Designing a minibinder for holo-[acyl-carrier-protein] synthase

The target is holo-[acyl-carrier-protein] synthase from Acididesulfobacter, an enzyme that attaches a phosphopantetheine arm to acyl carrier protein. The site centres on its Ile68–Pro74 loop, with helices on either side carrying Arg25, Arg29 and Phe99.

Target sequence: MISGIGIDIVGVERIKYLVETYGDRFLNRVFSLTELNNIYKIKNKSNIEQKIAGFFAAKEAFLKSLHIGLFSIPLNCIAVYNKQSGAPFLFIDDKIKKFILDTYNIKIGTINLSISHDNGLAIATVIIENT

Starting binder, 82 residues: MKFFDFSLSYAVNKIKKNAKSKHPIGIENLDYFIDLLIDSMDKKELKELIPELEKLVKNPKYSEEAKKVLKEGIEAIKKELQ

Predicted starting complex, target first:
């Protein structure tokens, strides 16, 4: 059963501006150290900014799918990784899931994530499924 | 372009919710959110935030952990305003 859906669109130029203007202040607020280490293995700078835009969109889409406000949890507690296939997936630590359940009465089952890029935009869709 | 855009009322309400939390993660999110406001709000908005936080520090319903984070947040805002 689908229990939630969220979508978000992020401009890559906005990410470029935020990274250039705020640097690590922005990056450390939004991303975990593990996410940043993975993102910055990418050699091409424009691909880095595109990846950041997609991951940022994914985190916002996730919060929208739960109908909780942006910053109901720290954004860097919402992790986006890639499988060996290259497919993105969203990871939430069990203690964060418990916090969300206890605070917002929301059970997080299966998290489905898709990210697409075109024309300087990143779009992310999150679908939450509960048994 | 700001980091993120917040109204003062939204910011105060989010701070109150996190300060009431019984979870360590809620107190971590309080600290995180105050830092985010410092990065995002202009100096006029930050000046208006100080008395709201001072009210919360004085309220006995909040834990000592939450009050410590609020006090540290007030000092960080004052430093930003210098």
């Amino acid at each position: 059963m689908i229990s939630g859906i969220g979508i978000d669109i992020v401009g890559v130029e906005r990410i470029k501006y935020l990274v250039e203007t705020y640097g690590d202040r922005f990056l450390n607020r939004v991303f975990s150290l593990t996410e940043l280490n993975n993102i910055y293995k990418i050699k091409n700078k424009s691909n880095i900014e595109q990846k950041i835009a997609g991951f940022f969109a994914a985190k916002e889409a996730f919060l929208k799918s739960l109908h909780i406000g942006l910053f109901s949890i720290p954004l860097n507690c919402i992790a986006v990784y890639n499988k060996q296939s290259g497919a993105p997936f969203l990871f939430i630590d069990d203690k964060i899931k418990k916090f969300i359940l206890d605070t917002y009465n929301i059970k997080i089952g299966t998290i489905n994530l898709s990210i697409s890029h075109d024309n300087g935009l990143a779009i992310a869709t999150v679908i939450i499924e509960n048994t | 372009m700001k980091f993120f855009d917040f109204s003062l009322s939204y910011a105060v309400n989010k701070i109150k919710k996190n300060a009431k939390s019984k979870h360590p993660i809620g107190i971590e999110n309080l600290d995180y959110f105050i830092d985010l406001l410092i990065d995002s709000m202009d100096k006029k908005e930050l000046k208006e935030l100080i008395p709201e936080l001072e009210k919360l520090v004085k309220n006995p319903k909040y834990s000592e952990e939450a009050k410590k984070v609020l006090k540290e947040g007030i000092e960080a805002i004052k430093k930003e305003l210098q």

All structures and binding effects here are computed predictions, with no laboratory measurements behind them. Each round mutates the baseline, the best binder so far, and its mutations are kept only if predicted affinity rises.

1. What do Phe3→Asp and Lys17→Ile do? Phe3 lies against target Tyr22, Arg25, Phe26 and Arg29, and Lys17 against target Tyr104. Predicted affinity falls. Asp3 gains a salt bridge to target Arg14 but leaves the ring's old partners, while Ile17 only grazes the target. One charge pair probably cannot repay the lost packing.

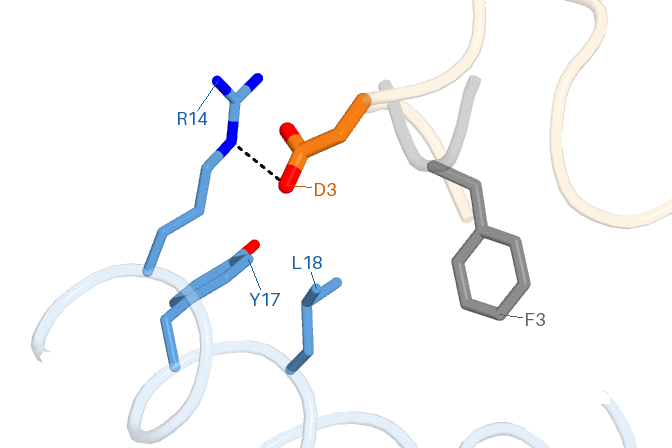
Phe3→Asp near target Arg14, Tyr17 and Leu18, with the old binder overlaid on the new pose (old side chain gray, new orange, target residues blue). Dashes in these pictures mark polar contacts in a single prediction; the text follows the consensus of the predictions, so the two can differ.

2. How do Phe6→Ala, Lys17→Glu, His23→Lys and Ile25→Trp fare? Phe6 touches target Phe71, and Lys17 target Tyr104. His23 hydrogen-bonds to target Asp102 and, like Ile25, rests on target Phe99. Predicted affinity drops sharply, leaving no reliable pose. A missing ring or a crowding tryptophan could contribute.

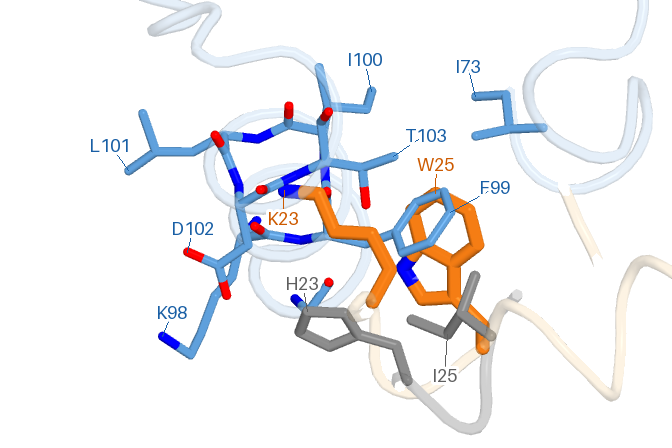
Ile25→Trp and His23→Lys overlaid on the earlier pose, near target Lys95, Phe99 and Asp102.

3. What about Phe4→Tyr with Asp39→Glu? Phe4 nestles among target Phe56, Leu70 and Phe71, and Asp39 forms salt bridges with target Arg25 and Arg29. The pair lowers predicted affinity. Tyr4 keeps the same neighbours, but Glu39 bridges only to Arg29. The longer acid may fit poorly, or the hydroxyl may be costly to bury.

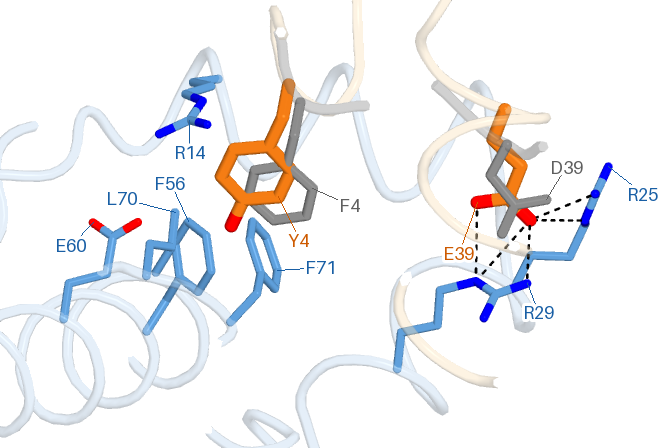
Phe4→Tyr and Asp39→Glu with target Phe56, Leu70, Arg25 and Arg29.

4. What follows from Phe4→Met, Ile25→Leu, Tyr32→Ile and Asp35→Gln? Phe4 and Ile25 meet the target's Phe56 and Phe99 patches respectively. Tyr32 hydrogen-bonds to the backbone of target Arg29 and Leu75, and Asp35 touches that arginine. Predicted affinity plunges, and the binder cannot be placed with confidence. Isoleucine has no hydroxyl for those bonds, one of several possible causes.

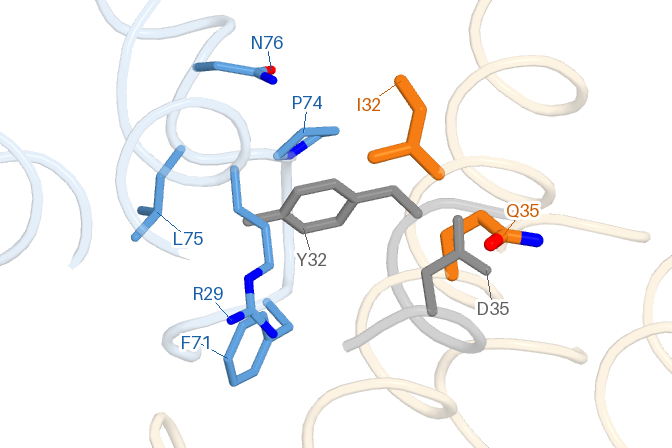
Tyr32→Ile and Asp35→Gln near target Arg29, Pro74 and Leu75.

5. What happens with Leu36→Asp and Asp39→Leu? Leu36 contacts target Arg29 and Phe71, while Asp39 pairs with target Arg25 and Arg29. Predicted affinity goes down. Leu39 merely touches Arg25, and Asp36 sits against Phe71 without a salt bridge. The swap seems to put both charge and hydrocarbon beside less suitable partners.

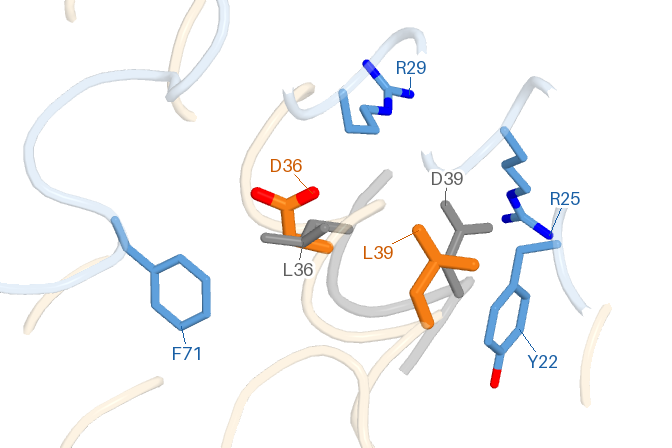
Asp39→Leu and Leu36→Asp beside target Arg25, Arg29 and Phe71.

6. Where do Phe4→Pro, Lys14→His, Ile25→Leu and Leu36→Ala lead? Lys14 hydrogen-bonds to target Ser72, and the other three pack around target Phe56, Phe99 and Phe71 respectively. The fall in predicted affinity is steep, with no dependable pose. Shrinking two hydrophobic side chains may leave gaps, though no mutation is isolated.

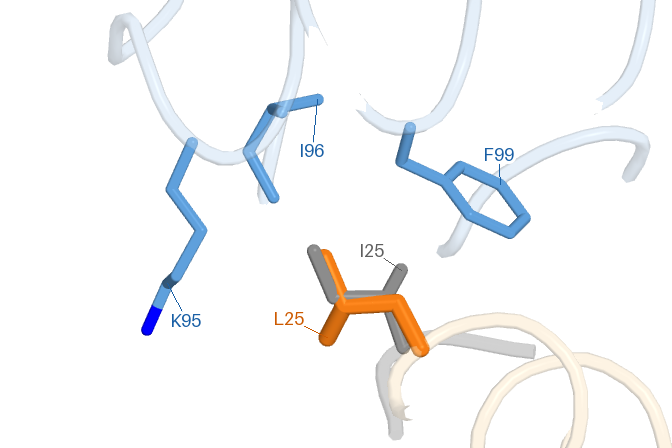
Ile25→Leu beside target Lys95, Ile96 and Phe99.

7. What does Asn29→Gln do alone? Asn29, on the binder's second helix, hydrogen-bonds to the backbone of target Phe71 and Ser72. Predicted affinity declines. Gln29 keeps only the bond to Phe71, suggesting that an extra carbon pushes the amide out of register with the loop.

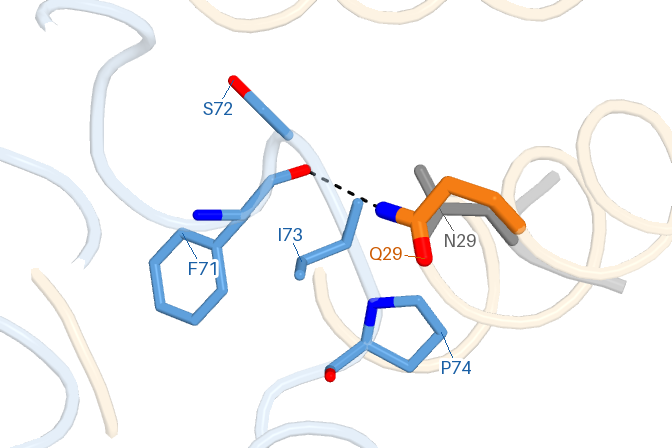
Asn29→Gln against target Phe71, Ser72, Ile73 and Pro74.

8. And Glu75→Lys? Glu75, on the binder's fourth helix, has no lasting target contact. Predicted affinity holds about level. Lys75 also stays clear, which probably explains why reversing the charge matters so little.

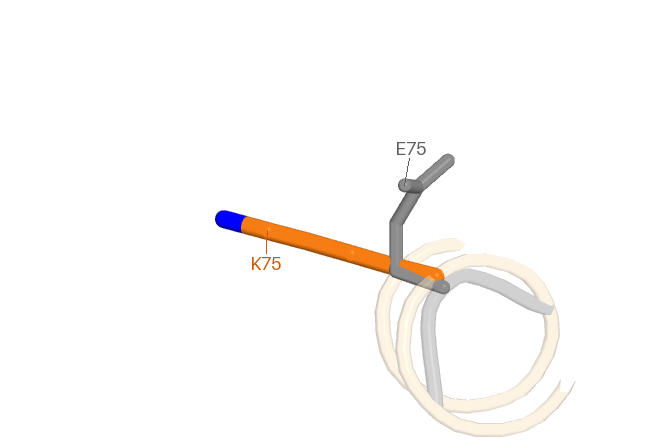
Glu75→Lys, with no target residue close enough to draw.

9. How does Lys14→Glu play out? Lys14, on the binder's first helix, hydrogen-bonds to target Ser72. Predicted affinity rises, and Glu14 joins the baseline. It only brushes target Phe71, while binder Tyr10 trades a backbone bond to target Leu70 for packing on Phe71. These contacts do not clearly explain the gain.

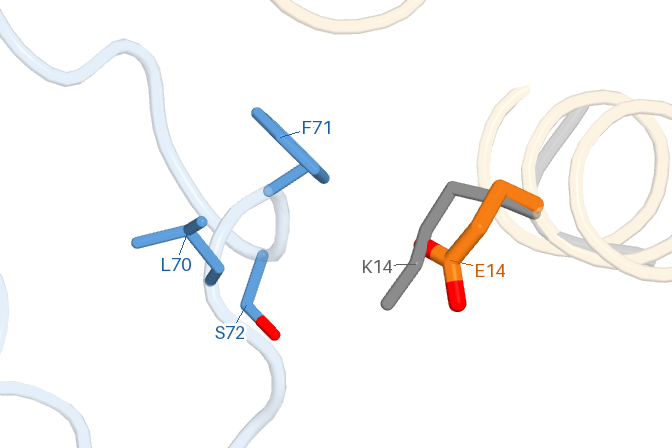
Lys14→Glu beside target Leu70, Phe71 and Ser72.

10. What comes of Ile15→Met, His23→Asp, Leu37→Ala and Pro51→Lys? Only His23 steadily touches the target, at Phe99. Predicted affinity climbs, so all four enter the baseline. Met15 and Ala37 now reach target Phe71, while Lys51 makes no contact. Asp23 stays on Phe99, near the like charge of target Asp102. Closer packing around Phe71 may outweigh that repulsion, but the credit cannot be divided.

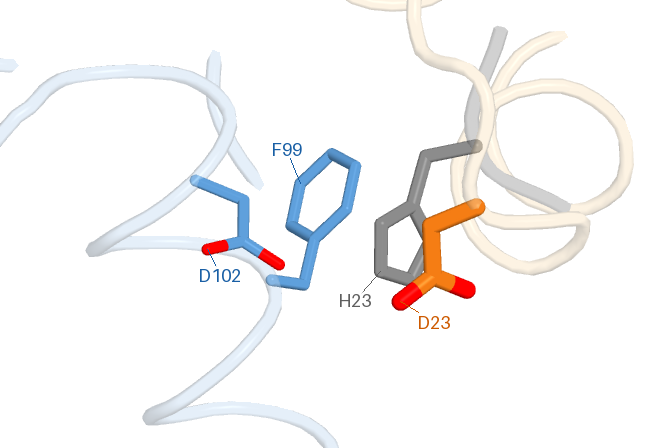
His23→Asp next to target Phe99 and Asp102.

11. What is the effect of Tyr10→Met, Glu14→Asp, Asn18→Asp and Asp23→Glu? In this baseline, Tyr10 hydrogen-bonds to target Gly69, Glu14 to target Ser72, and Asn18 to target Ser72 and Tyr104. Asp23 rests on target Phe99. Predicted affinity falls a long way, and no trustworthy pose emerges. Shortening Glu14 and removing Asn18's donor group could both upset the bonding along the loop.

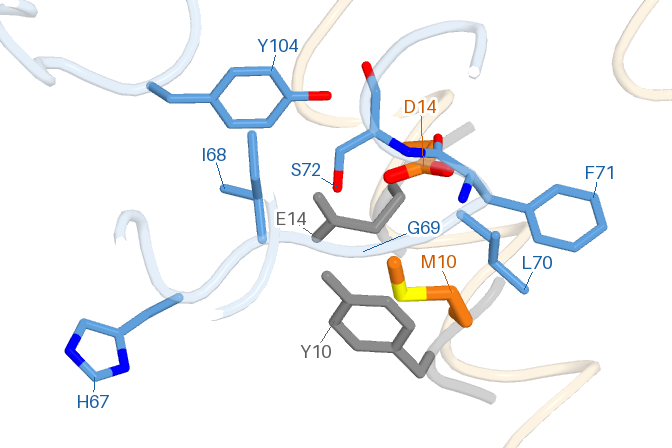
Tyr10→Met and Glu14→Asp overlaid on the earlier pose, near target Gly69, Phe71 and Ser72.

12. What does Gly26→Met change? Gly26, on the second helix, just skims target Phe99. This single mutation sends predicted affinity sharply down and leaves the pose uncertain. There is probably too little room here for a long side chain.

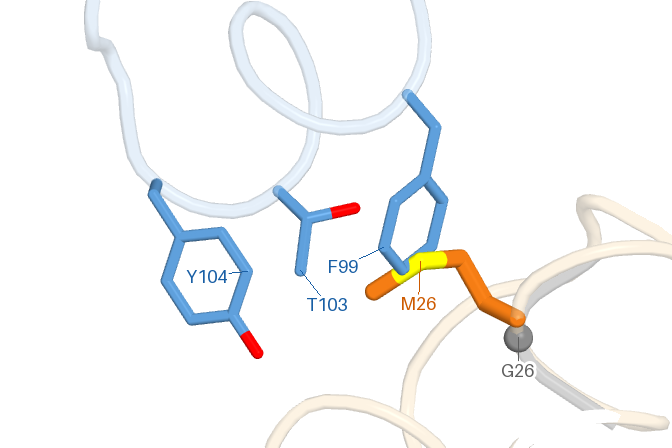
Gly26→Met overlaid on the earlier pose, near target Phe99, Thr103 and Tyr104.

13. How about Glu14→Gln, Ile25→Glu, Phe33→Ile and Leu36→Phe? Glu14, Phe33 and Leu36 surround target Phe71, and Ile25 lies on target Lys95, Ile96 and Phe99. Predicted affinity slips. Gln14 loses the bond to target Ser72, Ile33 touches only Phe71, and Glu25 only Phe99. Phe36 trades target Leu70 for Arg29. Thinner coverage of the loop and helix is a plausible cause.

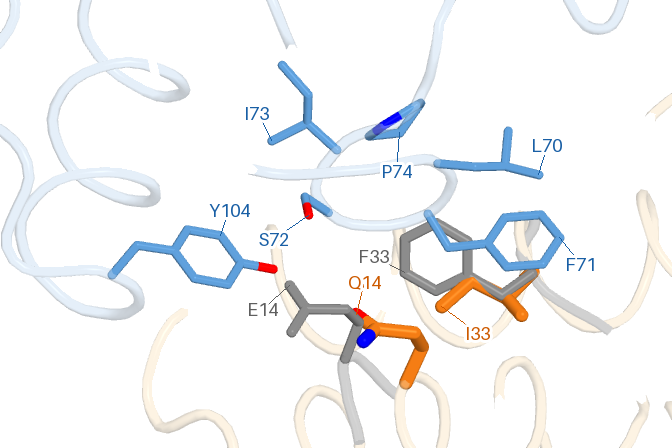
Glu14→Gln and Phe33→Ile around target Phe71, Ser72 and Ile73.

14. What results from Tyr10→Phe and Phe33→Met? Tyr10 bonds to the backbone of target Gly69, and Phe33 covers target Phe71, Ser72 and Ile73. Predicted affinity tumbles. Phe10 touches Gly69 without bonding, Met33 misses Ile73, and binder Asn18 loses its bond to Ser72. The ring at 33 may brace this area, though the two mutations cannot be separated.

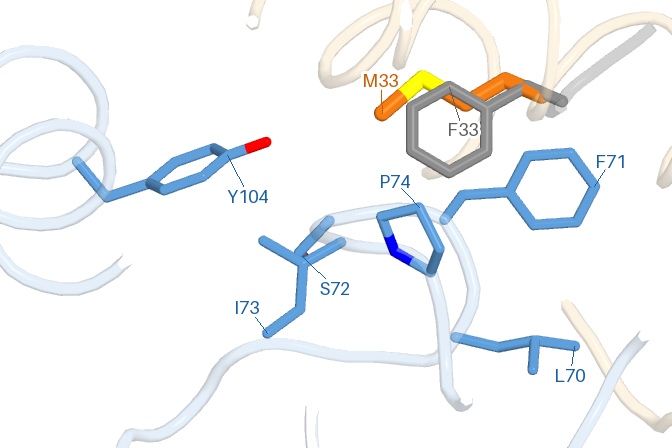
Phe33→Met against target Phe71, Ser72 and Ile73.

15. What do Phe3→Met, Phe4→Glu, Phe6→Met and Leu36→Tyr bring? Phe3 packs against target Tyr22 and Phe26, Phe4 against target Phe56 and Leu70, and Phe6 and Leu36 against target Phe71. The result is far lower predicted affinity and no credible pose. Removing three rings and putting an acid among hydrophobic residues likely undermines the N-terminal loop's hold.

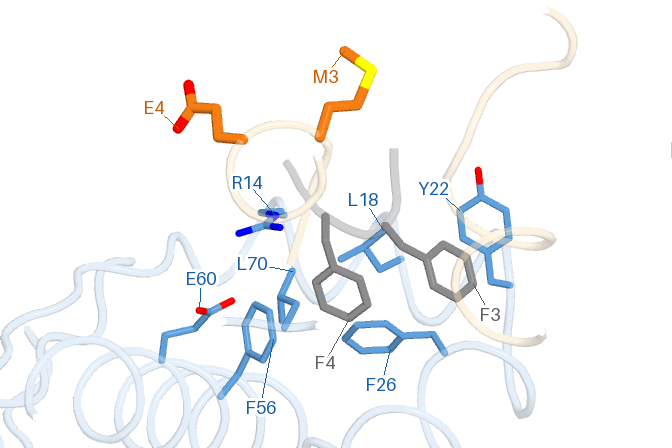
Phe4→Glu and Phe3→Met overlaid on the earlier pose, near target Tyr22, Phe26, Phe56 and Glu60.

16. How do Asn18→Thr, Gly26→Val, Phe33→Ala and Asp39→Trp turn out? Asn18 and Phe33 engage the target loop, Gly26 grazes target Phe99, and Asp39 bridges target Arg25 and Arg29. Predicted affinity falls heavily, and the binder shifts. Thr18 loses contact, Val26 presses on Phe99, and Ala33 keeps only target Phe71. Trp39 spreads over target Tyr22 and Phe26, taking Tyr22 from binder Phe3. Its broad contact apparently cannot offset the losses.

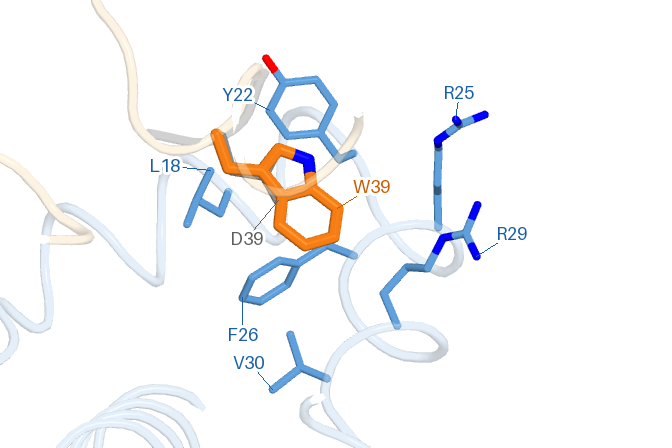
Asp39→Trp among target Tyr22, Arg25, Phe26 and Arg29, with the old binder overlaid on the new pose.

17. What about Tyr10→Asn with Val69→Ile? Tyr10 packs on and hydrogen-bonds to target Gly69, while binder Val69 has no steady target contact. Predicted affinity increases, and both mutations are kept. Neither new residue holds a contact, but binder Glu14 now bonds to Gly69's backbone and binder Phe6 reaches target Leu70. Removing the ring may make room for Glu14, although Ile69 could also contribute.

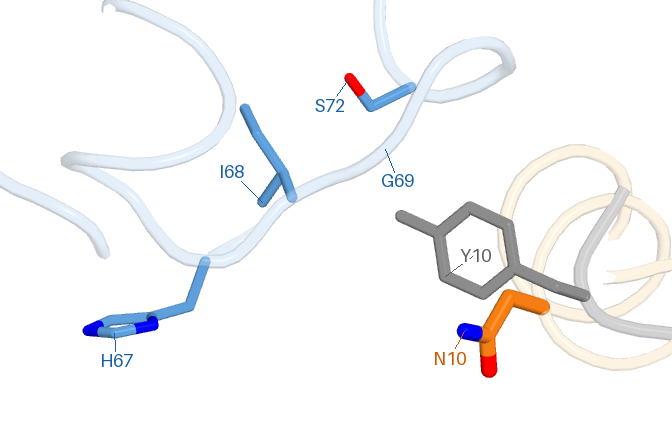
Tyr10→Asn near target Ile68, Gly69 and Ser72.

The best design overall is the one from round 17, with a confidently modelled interface and far higher predicted affinity than the start. It carries Tyr10→Asn, Lys14→Glu, Ile15→Met, His23→Asp, Leu37→Ala, Pro51→Lys and Val69→Ile.

Final binder: MKFFDFSLSNAVNEMKKNAKSKDPIGIENLDYFIDLAIDSMDKKELKELIKELEKLVKNPKYSEEAKKILKEGIEAIKKELQ

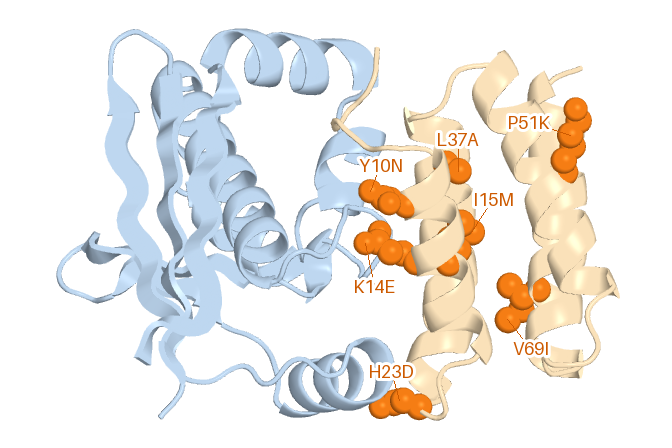
The final complex, target pale blue and binder pale orange, with changed side chains as orange spheres.

So what does this target want? The predictions favor a hydrophobic collar around target Phe71, made from binder Phe6, Met15, Phe33, Leu36 and Ala37. They also favor rings at binder positions 3 and 4, facing target Phe26 and Phe56, and Ile25 against target Phe99.

Among polar binder residues, they favor Glu14 and Asn18 bonding to the target loop's backbone, asparagine over glutamine at 29, Tyr32 reaching the backbone of target Arg29 and Leu75, and Asp39 pairing with target Arg25 and Arg29. Many of these preferences rest on combined mutations, so they remain tentative. The predictions argue against bulk at binder position 26, acids in place of the hydrophobic anchors, and lengthening polar side chains that already reach their partners.